The site on this target, a DUF2877 domain-containing protein from Eubacteriales, poses a mixed chemical problem. A glycine-rich loop offers mostly backbone, while the surface around it carries both aromatic rings and charged side chains. An 83-residue minibinder has to cover the greasy patches while satisfying the polar groups it buries. All structures and binding outcomes here are computed, and none is measured.

Target sequence: MKVRVRICSRLYEALSEQTLEGTLHSCFHRAMNMAYENGLVTFLAKEKSLQPFSLNLDWSGDFMFVKELVRSRGTEMRLNLQGLWIGTYQVFEFETFEILNLKKRQSEILNPAAANFIRSFLSHQEEKGIHGLIEGRTEDVFSAFLASRIEAFREAVQNGERETAVYAAGQLAGGGPGLTPSSDDFLCGYIVSWPENYPWEGFAETVTGAAASRTNDVSGSLLKHAGEGMFSEDVLGLLEGFANCDTEQIRTALKRVACFGSSSGCDFLTGMYYGVIDSNKMGGNRCGKA

Starting binder: GDDDDEEENKEIFEEMVDKIREMIENGATADEVKEAVEASEDFYIKSETDWLLQIKDKNLPASEIRVFQDADGKLYIDVVEPF

Backbone model:
């Protein structure tokens, strides 16, 4: 199939240097993952927002057919700038590339108003995942269990207790059902709210590294990317909306972020809410300036 | 493999899931679940914290069994089958 591609710049660079070889890791109707030596490559259908180390295909089909191709043609997958192969069969032929840099560029603490936008938005969302914690609700088993662990993590961060924060992140890892557990999404959202090298050098990398080794491969990949400052295009659009004070951009981006998975987007926004609160509180304490 | 190997691997995975569910219903501890997993040649513990066991099937690397322990010590199972 001939397709136009939107691609994360880091994946494009990797494919420029070599063919990636691997196997089918996981397969869904509108997304699939290829496992290779150094991690996962994510393939996204037309309507999906671009993720770190992923490609989005201008394609309206169903990825579940790839399971049959792997069964009938062999388990070897090869990916390069020309396309995707399963054995000797070319599944996709890449016609054009739109290359996007998914590295977060924001270097300042977010305005406290960002927390108000996030909280207001989440108050109108279905009660799934952990966003009810913002309003003090702990009625489901995961929210109740995670509440104390989230508090321990946030306290360690706010107190500058680096080793305690890393340990607490590791204890949060994998907390929740499915491939993108609520605690992992929380950590990614929390991390995005902090400028590079805040609250201390290596914060993002060490926190996410501790969690990534204690969760599944899909969520672990997202955590590693967050530790490198890499986020989805929708998350970057949200950050841009906050930086520009653009209410319509903020509303649109909140909706797009919240559409990720069943509860994962809202769990990410929950982490971001607390990250905005904590970064503003700690920023004011550090030098007496907000 | 082929269709027969895939079906056999799925049966082994489902049997372990059913075993853990039965152990939980019968009041097993997290340590007892861990021991049952470690006794199997087909499964291993990938990671363990004070509240989560991550159990991997050697023959189904994209799959995972997770056993959570809440603050009251009650166990819950979550099964990840990403294919």
């Amino acid at each position: 199939m001939k397709v136009r591609v939107r691609i994360c710049s880091r994946l494009y660079e990797a494919l420029s240097e070599q063919t990636l070889e691997g196997t089918l890791h996981s397969c869904f109707h509108r997304a699939m993952n290829m496992a290779y030596e150094n991690g996962l490559v994510t393939f996204l259908a037309k309507e999906k927002s671009l993720q770190p180390f992923s490609l989005n295909l201008d394609w309206s089909g169903d990825f579940m057919f790839v399971k049959e191709l792997v069964r009938s043609r062999g388990t070897e997958m090869r990916l390069n700038l020309q396309g995707l192969w399963i054995g000797t069969y070319q599944v996709f032929e890449f016609e054009t590339f739109e290359i996007l840099n998914l590295k977060k560029r924001q270097s300042e603490i977010l305005n406290p108003a960002a927390a108000n936008f996030i909280r207001s938005f989440l108050s109108h969302q279905e009660e799934k995942g952990i966003h009810g914690l913002i309003e003090g609700r702990t009625e489901d088993v995961f929210s109740a269990f995670l509440a104390s662990r989230i508090e321990a993590f946030r306290e360690a961060v706010q107190n500058g207790e680096r080793e305690t924060a890393v340990y607490a992140a590791g204890q949060l890892a994998g907390g929740g059902p499915g491939l993108t557990p609520s605690s992992d999404d929380f950590l990614c959202g929390y991390i995005v709210s902090w400028p590079e090298n805040y609250p201390w050098e290596g914060f993002a990398e060490t926190v996410t590294g501790a969690a990534a080794s204690r969760t599944n491969d899909v969520s672990g990949s997202l955590l590693k990317h967050a530790g490198e400052g890499m986020f989805s295009e929708d998350v970057l659009g949200l950050l841009e909306g906050f930086a520009n004070c653009d209410t319509e951009q903020i509303r649109t981006a909140l909706k797009r972020v919240a559409c990720f998975g069943s509860s994962s987007g809202c769990d990410f926004l929950t982490g971001m809410y607390y990250g905005v609160i904590d970064s503003n509180k700690m920023g004011g304490n550090r030098c007496g300036k907000a | 493999g082929d269709d027969d190997d895939e079906e056999e691997n799925k049966e082994i995975f489902e049997e372990m899931v059913d075993k853990i569910r039965e152990m939980i219903e019968n009041g097993a501890t997290a340590d007892e679940v861990k021991e049952a997993v470690e006794a199997s040649e087909d499964f291993y513990i990938k990671s363990e914290t004070d509240w989560l066991l991550q159990i991997k099937d050697k023959n189904l690397p994209a799959s995972e069994i997770r056993v959570f322990q809440d603050a009251d010590g009650k166990l819950y199972i979550d099964v990840v089958e990403p294919f």

In the starting model, binder Trp51 lies against target Phe145, Leu146, Arg149 and Gly175, and binder Asp50 forms a salt bridge with Arg149. Binder Arg66 hydrogen-bonds to the backbone of the glycine-rich loop at Gly176 and Gly178. Every mutation below is in the binder, and each variant is built on and compared with the running best, initially this design.

Glutamine 54 to arginine, with phenylalanine 68 to tryptophan, gives a poorer predicted binder. Gln54 originally hydrogen-bonds to the backbone of target Arg214, and Phe68 rests on target Phe142. The variant cannot be placed reliably, so its contacts are unknown. A positive charge near Arg214 or an oversized ring could be responsible.

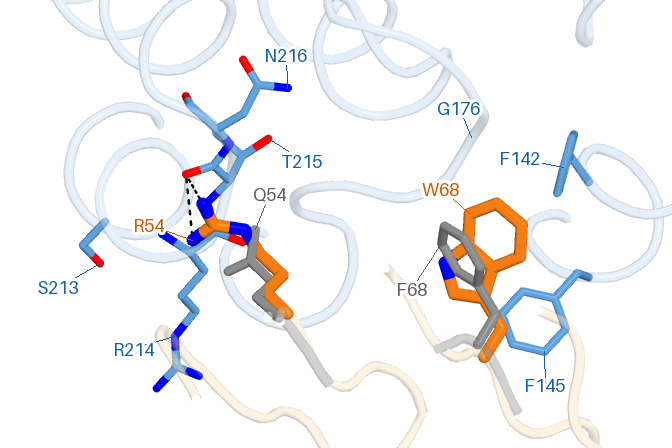
Glutamine 54 to arginine and phenylalanine 68 to tryptophan near target Arg214 and Phe142, with old side chains gray, new ones orange and target residues blue. Dashes in these pictures mark polar contacts in a single prediction; the discussion ignores those that don't recur across predictions.

Isoleucine 24 to leucine, with tryptophan 51 to asparagine, is computed to be unfavorable. Helical Ile24 has no consistent target contact, whereas Trp51 combines broad packing with a hydrogen bond to the target's Gln171 backbone. No trustworthy binding geometry emerges. Losing the indole is the likelier cause, though it is not tested alone.

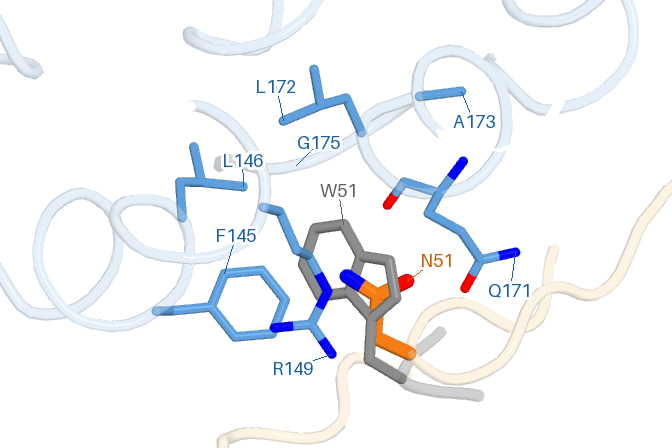
Tryptophan 51 to asparagine beside target Phe145, Leu146, Arg149 and Gln171.

Proline 82 to valine makes a far better predicted binder. In a loop near the binder's C-terminus, Pro82 only grazes target His25, Ser26 and Cys27, while Val82 settles against Ser26 and Phe28. A branched hydrocarbon plausibly suits that aromatic neighbor. Elsewhere, binder Pro61 meets target His25, binder Tyr76 meets target Phe145, and Gln54 shifts its hydrogen bond to the target's Thr215 backbone. This variant becomes the running best.

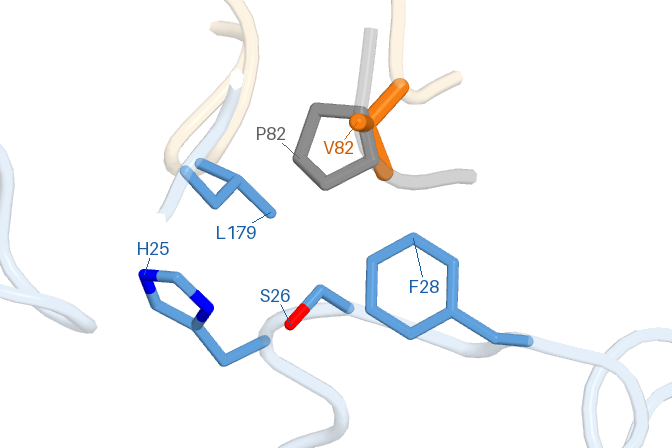
Proline 82 to valine with target His25, Ser26, Phe28 and Leu179.

Tyrosine 76 to serine is computed to be strongly unfavorable. On the binder's fourth strand, Tyr76 leans on target Phe145, but serine makes no lasting contact, suggesting that a large side chain is needed to reach this ring. Binder Pro61 also leaves target His25, although binder Asp3 gains contact with target Arg71.

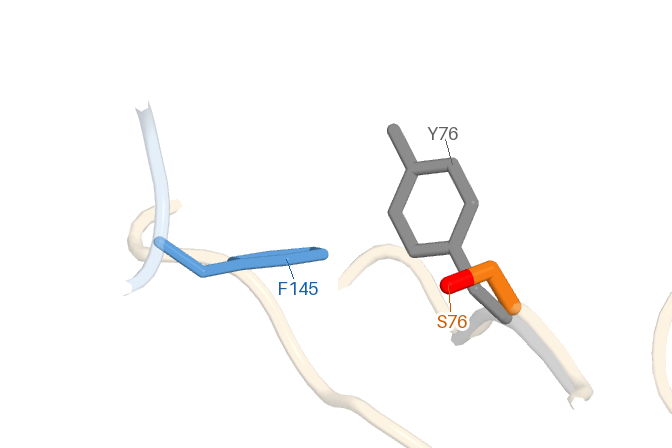
Tyrosine 76 to serine near target Phe145.

With aspartate 50 to phenylalanine, the design is a much poorer predicted binder. The ring lies against target Arg149, but the salt bridge and a backbone hydrogen bond to target Gln171 disappear, as does the Pro61 contact. Packing appears to be a poor substitute for charge pairing here.

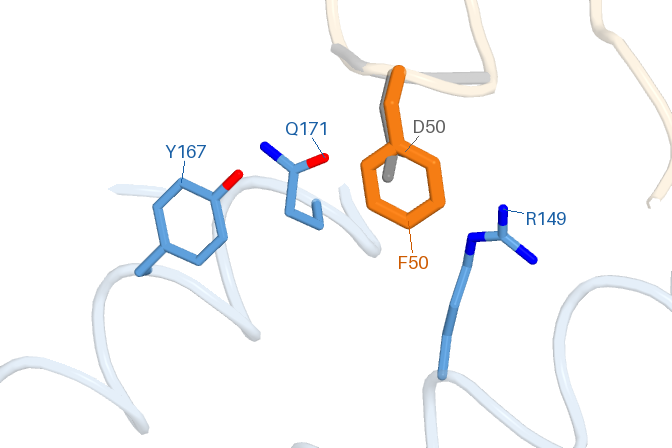
Aspartate 50 to phenylalanine among target Arg149, Tyr167 and Gln171.

Aspartate 50 to glycine, with arginine 66 to threonine, also yields a much poorer predicted binder. Glycine cannot pair with target Arg149, and threonine is probably too short to reach the backbone of target Gly176 and Gly178. The placement of this variant is uncertain, and the two effects cannot be separated.

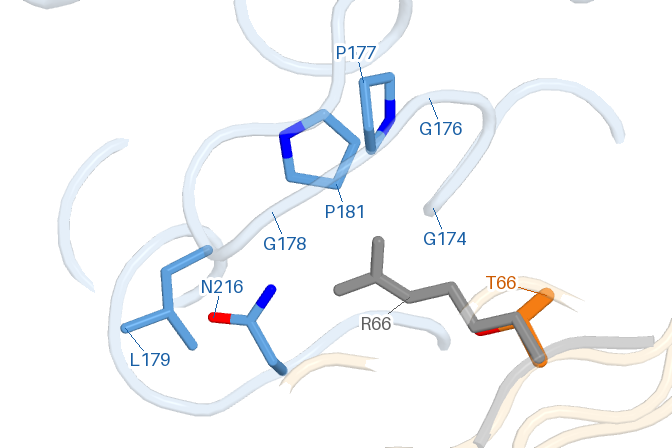
Arginine 66 to threonine, overlaid on the earlier design's pose, near target Gly176, Pro177 and Gly178.

The pairing of glutamate 48 to tyrosine and valine 80 to serine is computed to be highly unfavorable. Glu48, on the first strand, hydrogen-bonds through its backbone to target Arg214, and Val80 covers target Gly178 and Leu179. The model finds no dependable arrangement for the variant. Serine may leave the leucine poorly covered, but either mutation could account for the result.

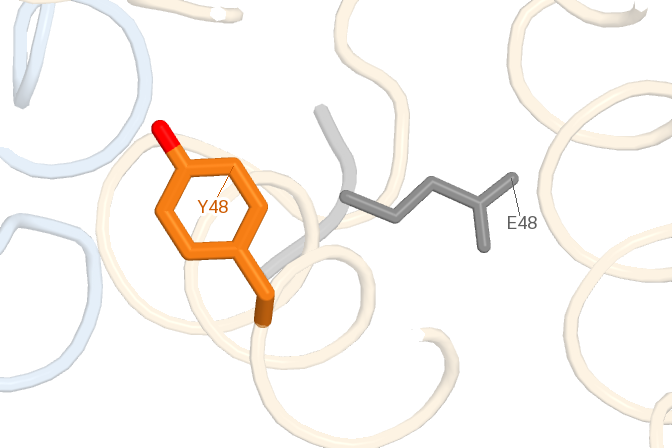
Glutamate 48 to tyrosine, overlaid on the earlier design's pose, with no target residue near enough to draw.

Phenylalanine 68 to tyrosine, with valine 79 to proline, produces a better predicted binder. On the third strand, Tyr68 preserves the packing against target Phe142 and Phe145 and adds a hydrogen bond to the Gly176 backbone. Tyrosine seems well suited to a spot where rings adjoin exposed peptide groups. Position 79 has no stable target contact before or after, though proline could affect the strand's shape. Binder Ser47 gains a hydrogen bond to target Arg214, and Gln54 returns to that residue's backbone. Both mutations carry forward.

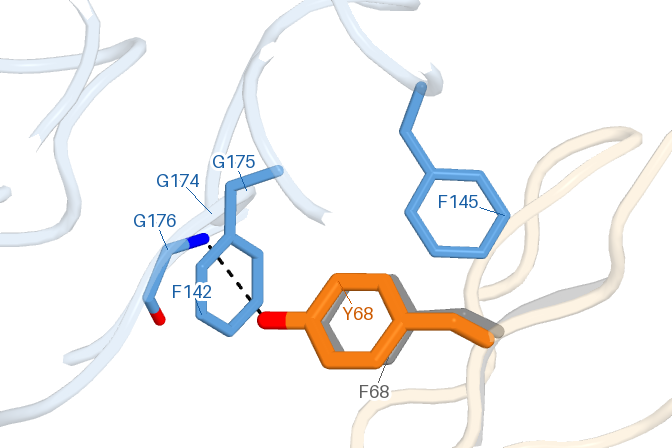
Phenylalanine 68 to tyrosine between target Phe142, Phe145 and Gly176.

Reverting tyrosine 68 to phenylalanine and valine 82 to proline is computed to be very unfavorable. Phe68 still packs but loses the hydrogen bond. Pro82 touches target Ser26 and Phe28, giving up valine's current contact with Leu179. The Ser47 and Gln54 bonds to target Arg214 vanish, and binder Lys10 approaches the like-charged target Lys67. The result fits the earlier gains without apportioning them.

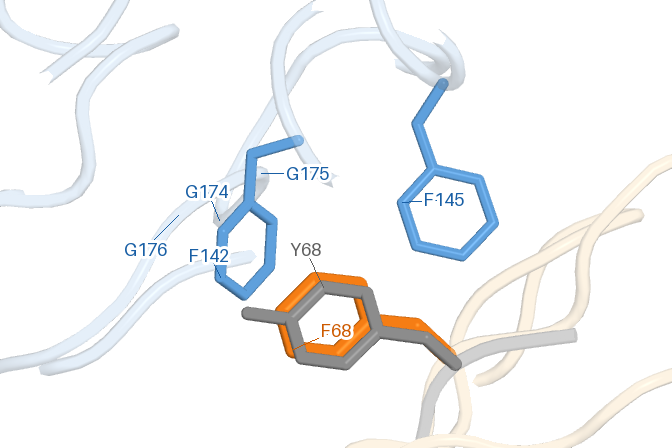
Tyrosine 68 to phenylalanine beside target Phe142, Phe145 and Gly174 to Gly176.

A far poorer predicted binder results from glutamine 54 to serine with valine 82 to serine. Ser54 only brushes target Arg214, without glutamine's hydrogen bond, and binder Ser47 loses its bond too. Ser82 skims target Ser26 and Phe28, where valine sits against Phe28 and Leu179. Serine may lack reach at the first position and nonpolar surface at the second.

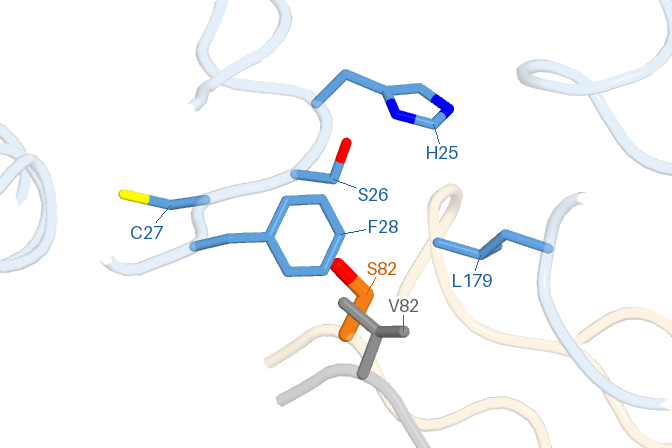
Valine 82 to serine near target Ser26, Phe28 and Leu179.

Glutamate 64 to isoleucine is computed to be favorable. Either side chain, on the third strand, makes only marginal contact with target Asn216, so local contacts do not explain the gain. Binder Gln54 and Arg66 acquire hydrogen bonds to the backbone of target Ala173 and Gly174, respectively, while binder Lys46 loses one to Thr215. Isoleucine's preference for strands might help, and it joins the running best.

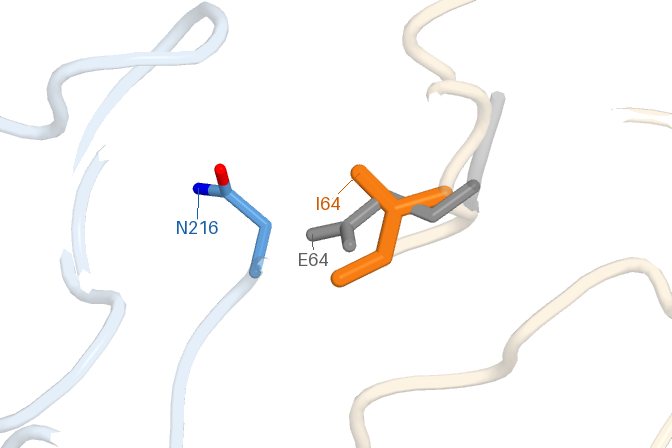
Glutamate 64 to isoleucine next to target Asn216.

Asparagine 59 to tyrosine, with aspartate 78 to tyrosine, gives a better predicted binder. Loop position 59 has no persistent target contact in either form. On the fourth strand, Asp78 sits at the fringe of target Phe142, Gly176 and Pro177, whereas Tyr78 packs against Phe142. A ring probably suits this nonpolar surface better than a carboxylate, though the mutations are not separated. Binder Tyr68 also gains a hydrogen bond to the target's Gly174 backbone. Both mutations are kept.

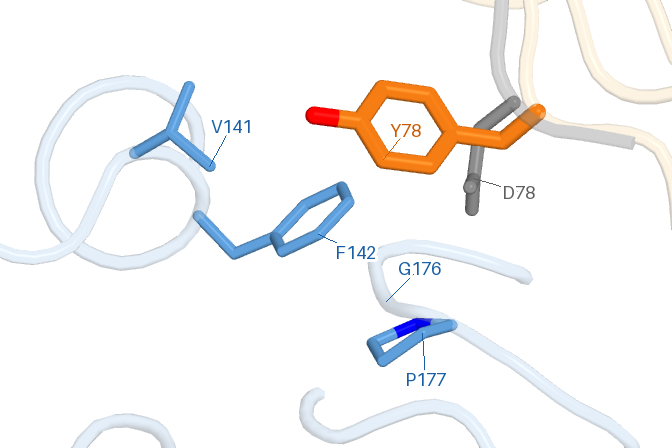
Aspartate 78 to tyrosine with target Val141, Phe142, Gly176 and Pro177.

Leucine 52 to tyrosine, with tyrosine 68 to phenylalanine, is computed to be sharply unfavorable. Tyr52 retains leucine's contact with target Gly174 and adds packing and a backbone bond at Ala173. Phe68, however, forfeits the hydrogen bonds to target Gly174 and Gly176 and the contact with Phe145. This again points to the Tyr68 hydroxyl, although extra bulk at position 52 may contribute.

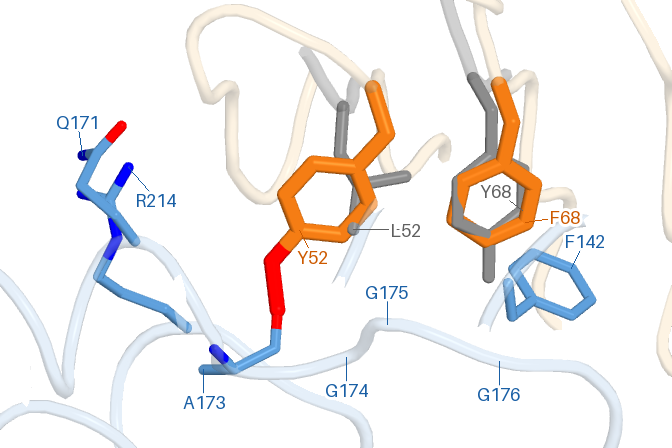
Tyrosine 68 to phenylalanine and leucine 52 to tyrosine near target Phe142, Ala173, Gly174 and Gly176.

Glutamate 48 to arginine, with tyrosine 78 to phenylalanine, is a much poorer predicted binder. The mutations reverse a charge where the binder backbone meets target Arg214 and remove a hydroxyl from the ring on target Phe142. Repulsion is conceivable, but with no reliable model of the complex the cause stays open.

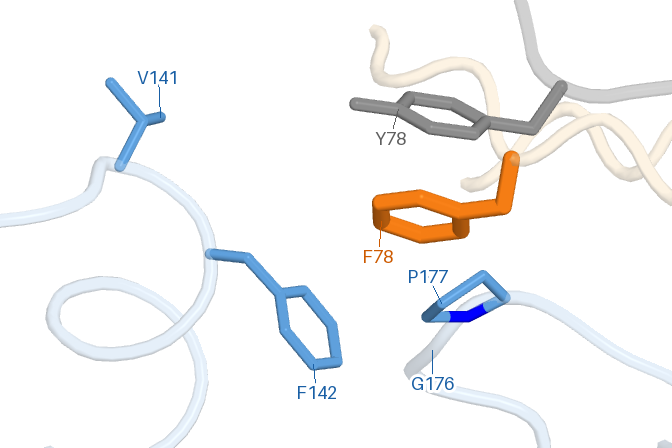
Tyrosine 78 to phenylalanine near target Val141, Phe142, Gly176 and Pro177.

The overall best design carries Tyr59, Ile64, Tyr68, Tyr78, Pro79 and Val82. It is a far better predicted binder than the start, with a confidently modelled interface.

Final sequence: GDDDDEEENKEIFEEMVDKIREMIENGATADEVKEAVEASEDFYIKSETDWLLQIKDKYLPASIIRVYQDADGKLYIYPVEVF

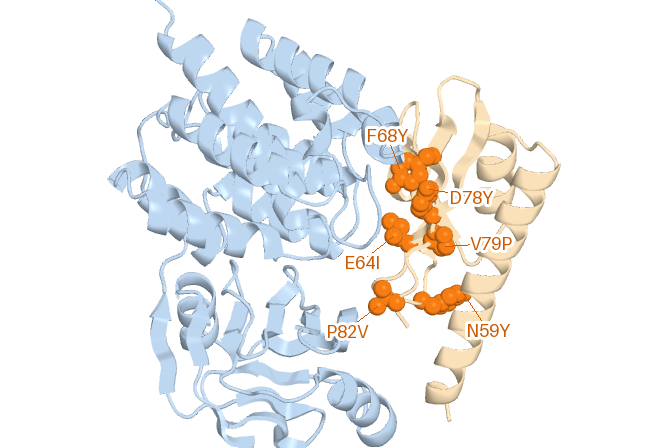
The final complex, with the target pale blue, the binder pale orange and side chains that differ from the start as orange spheres.

For this target, the predictions favor aromatic cover over Phe142 and Phe145, supplied by binder Trp51, Tyr68, Tyr76 and Tyr78. They favor side chains that donate hydrogen bonds to exposed target backbone: Arg66 and Tyr68 at the glycine-rich loop, and Gln54 at Arg214. Binder Asp50 provides a counter-charge to target Arg149, the valines at binder positions 80 and 82 cover target Leu179 and Phe28, and isoleucine is preferred over glutamate at binder position 64.

Single mutations argue most clearly against serine at binder position 76, phenylalanine at 50 and proline at 82. Paired mutations more tentatively advise against removing the Tyr68 hydroxyl, replacing Glu48 or Gln54, or putting small polar residues at positions 51, 66, 80 and 82.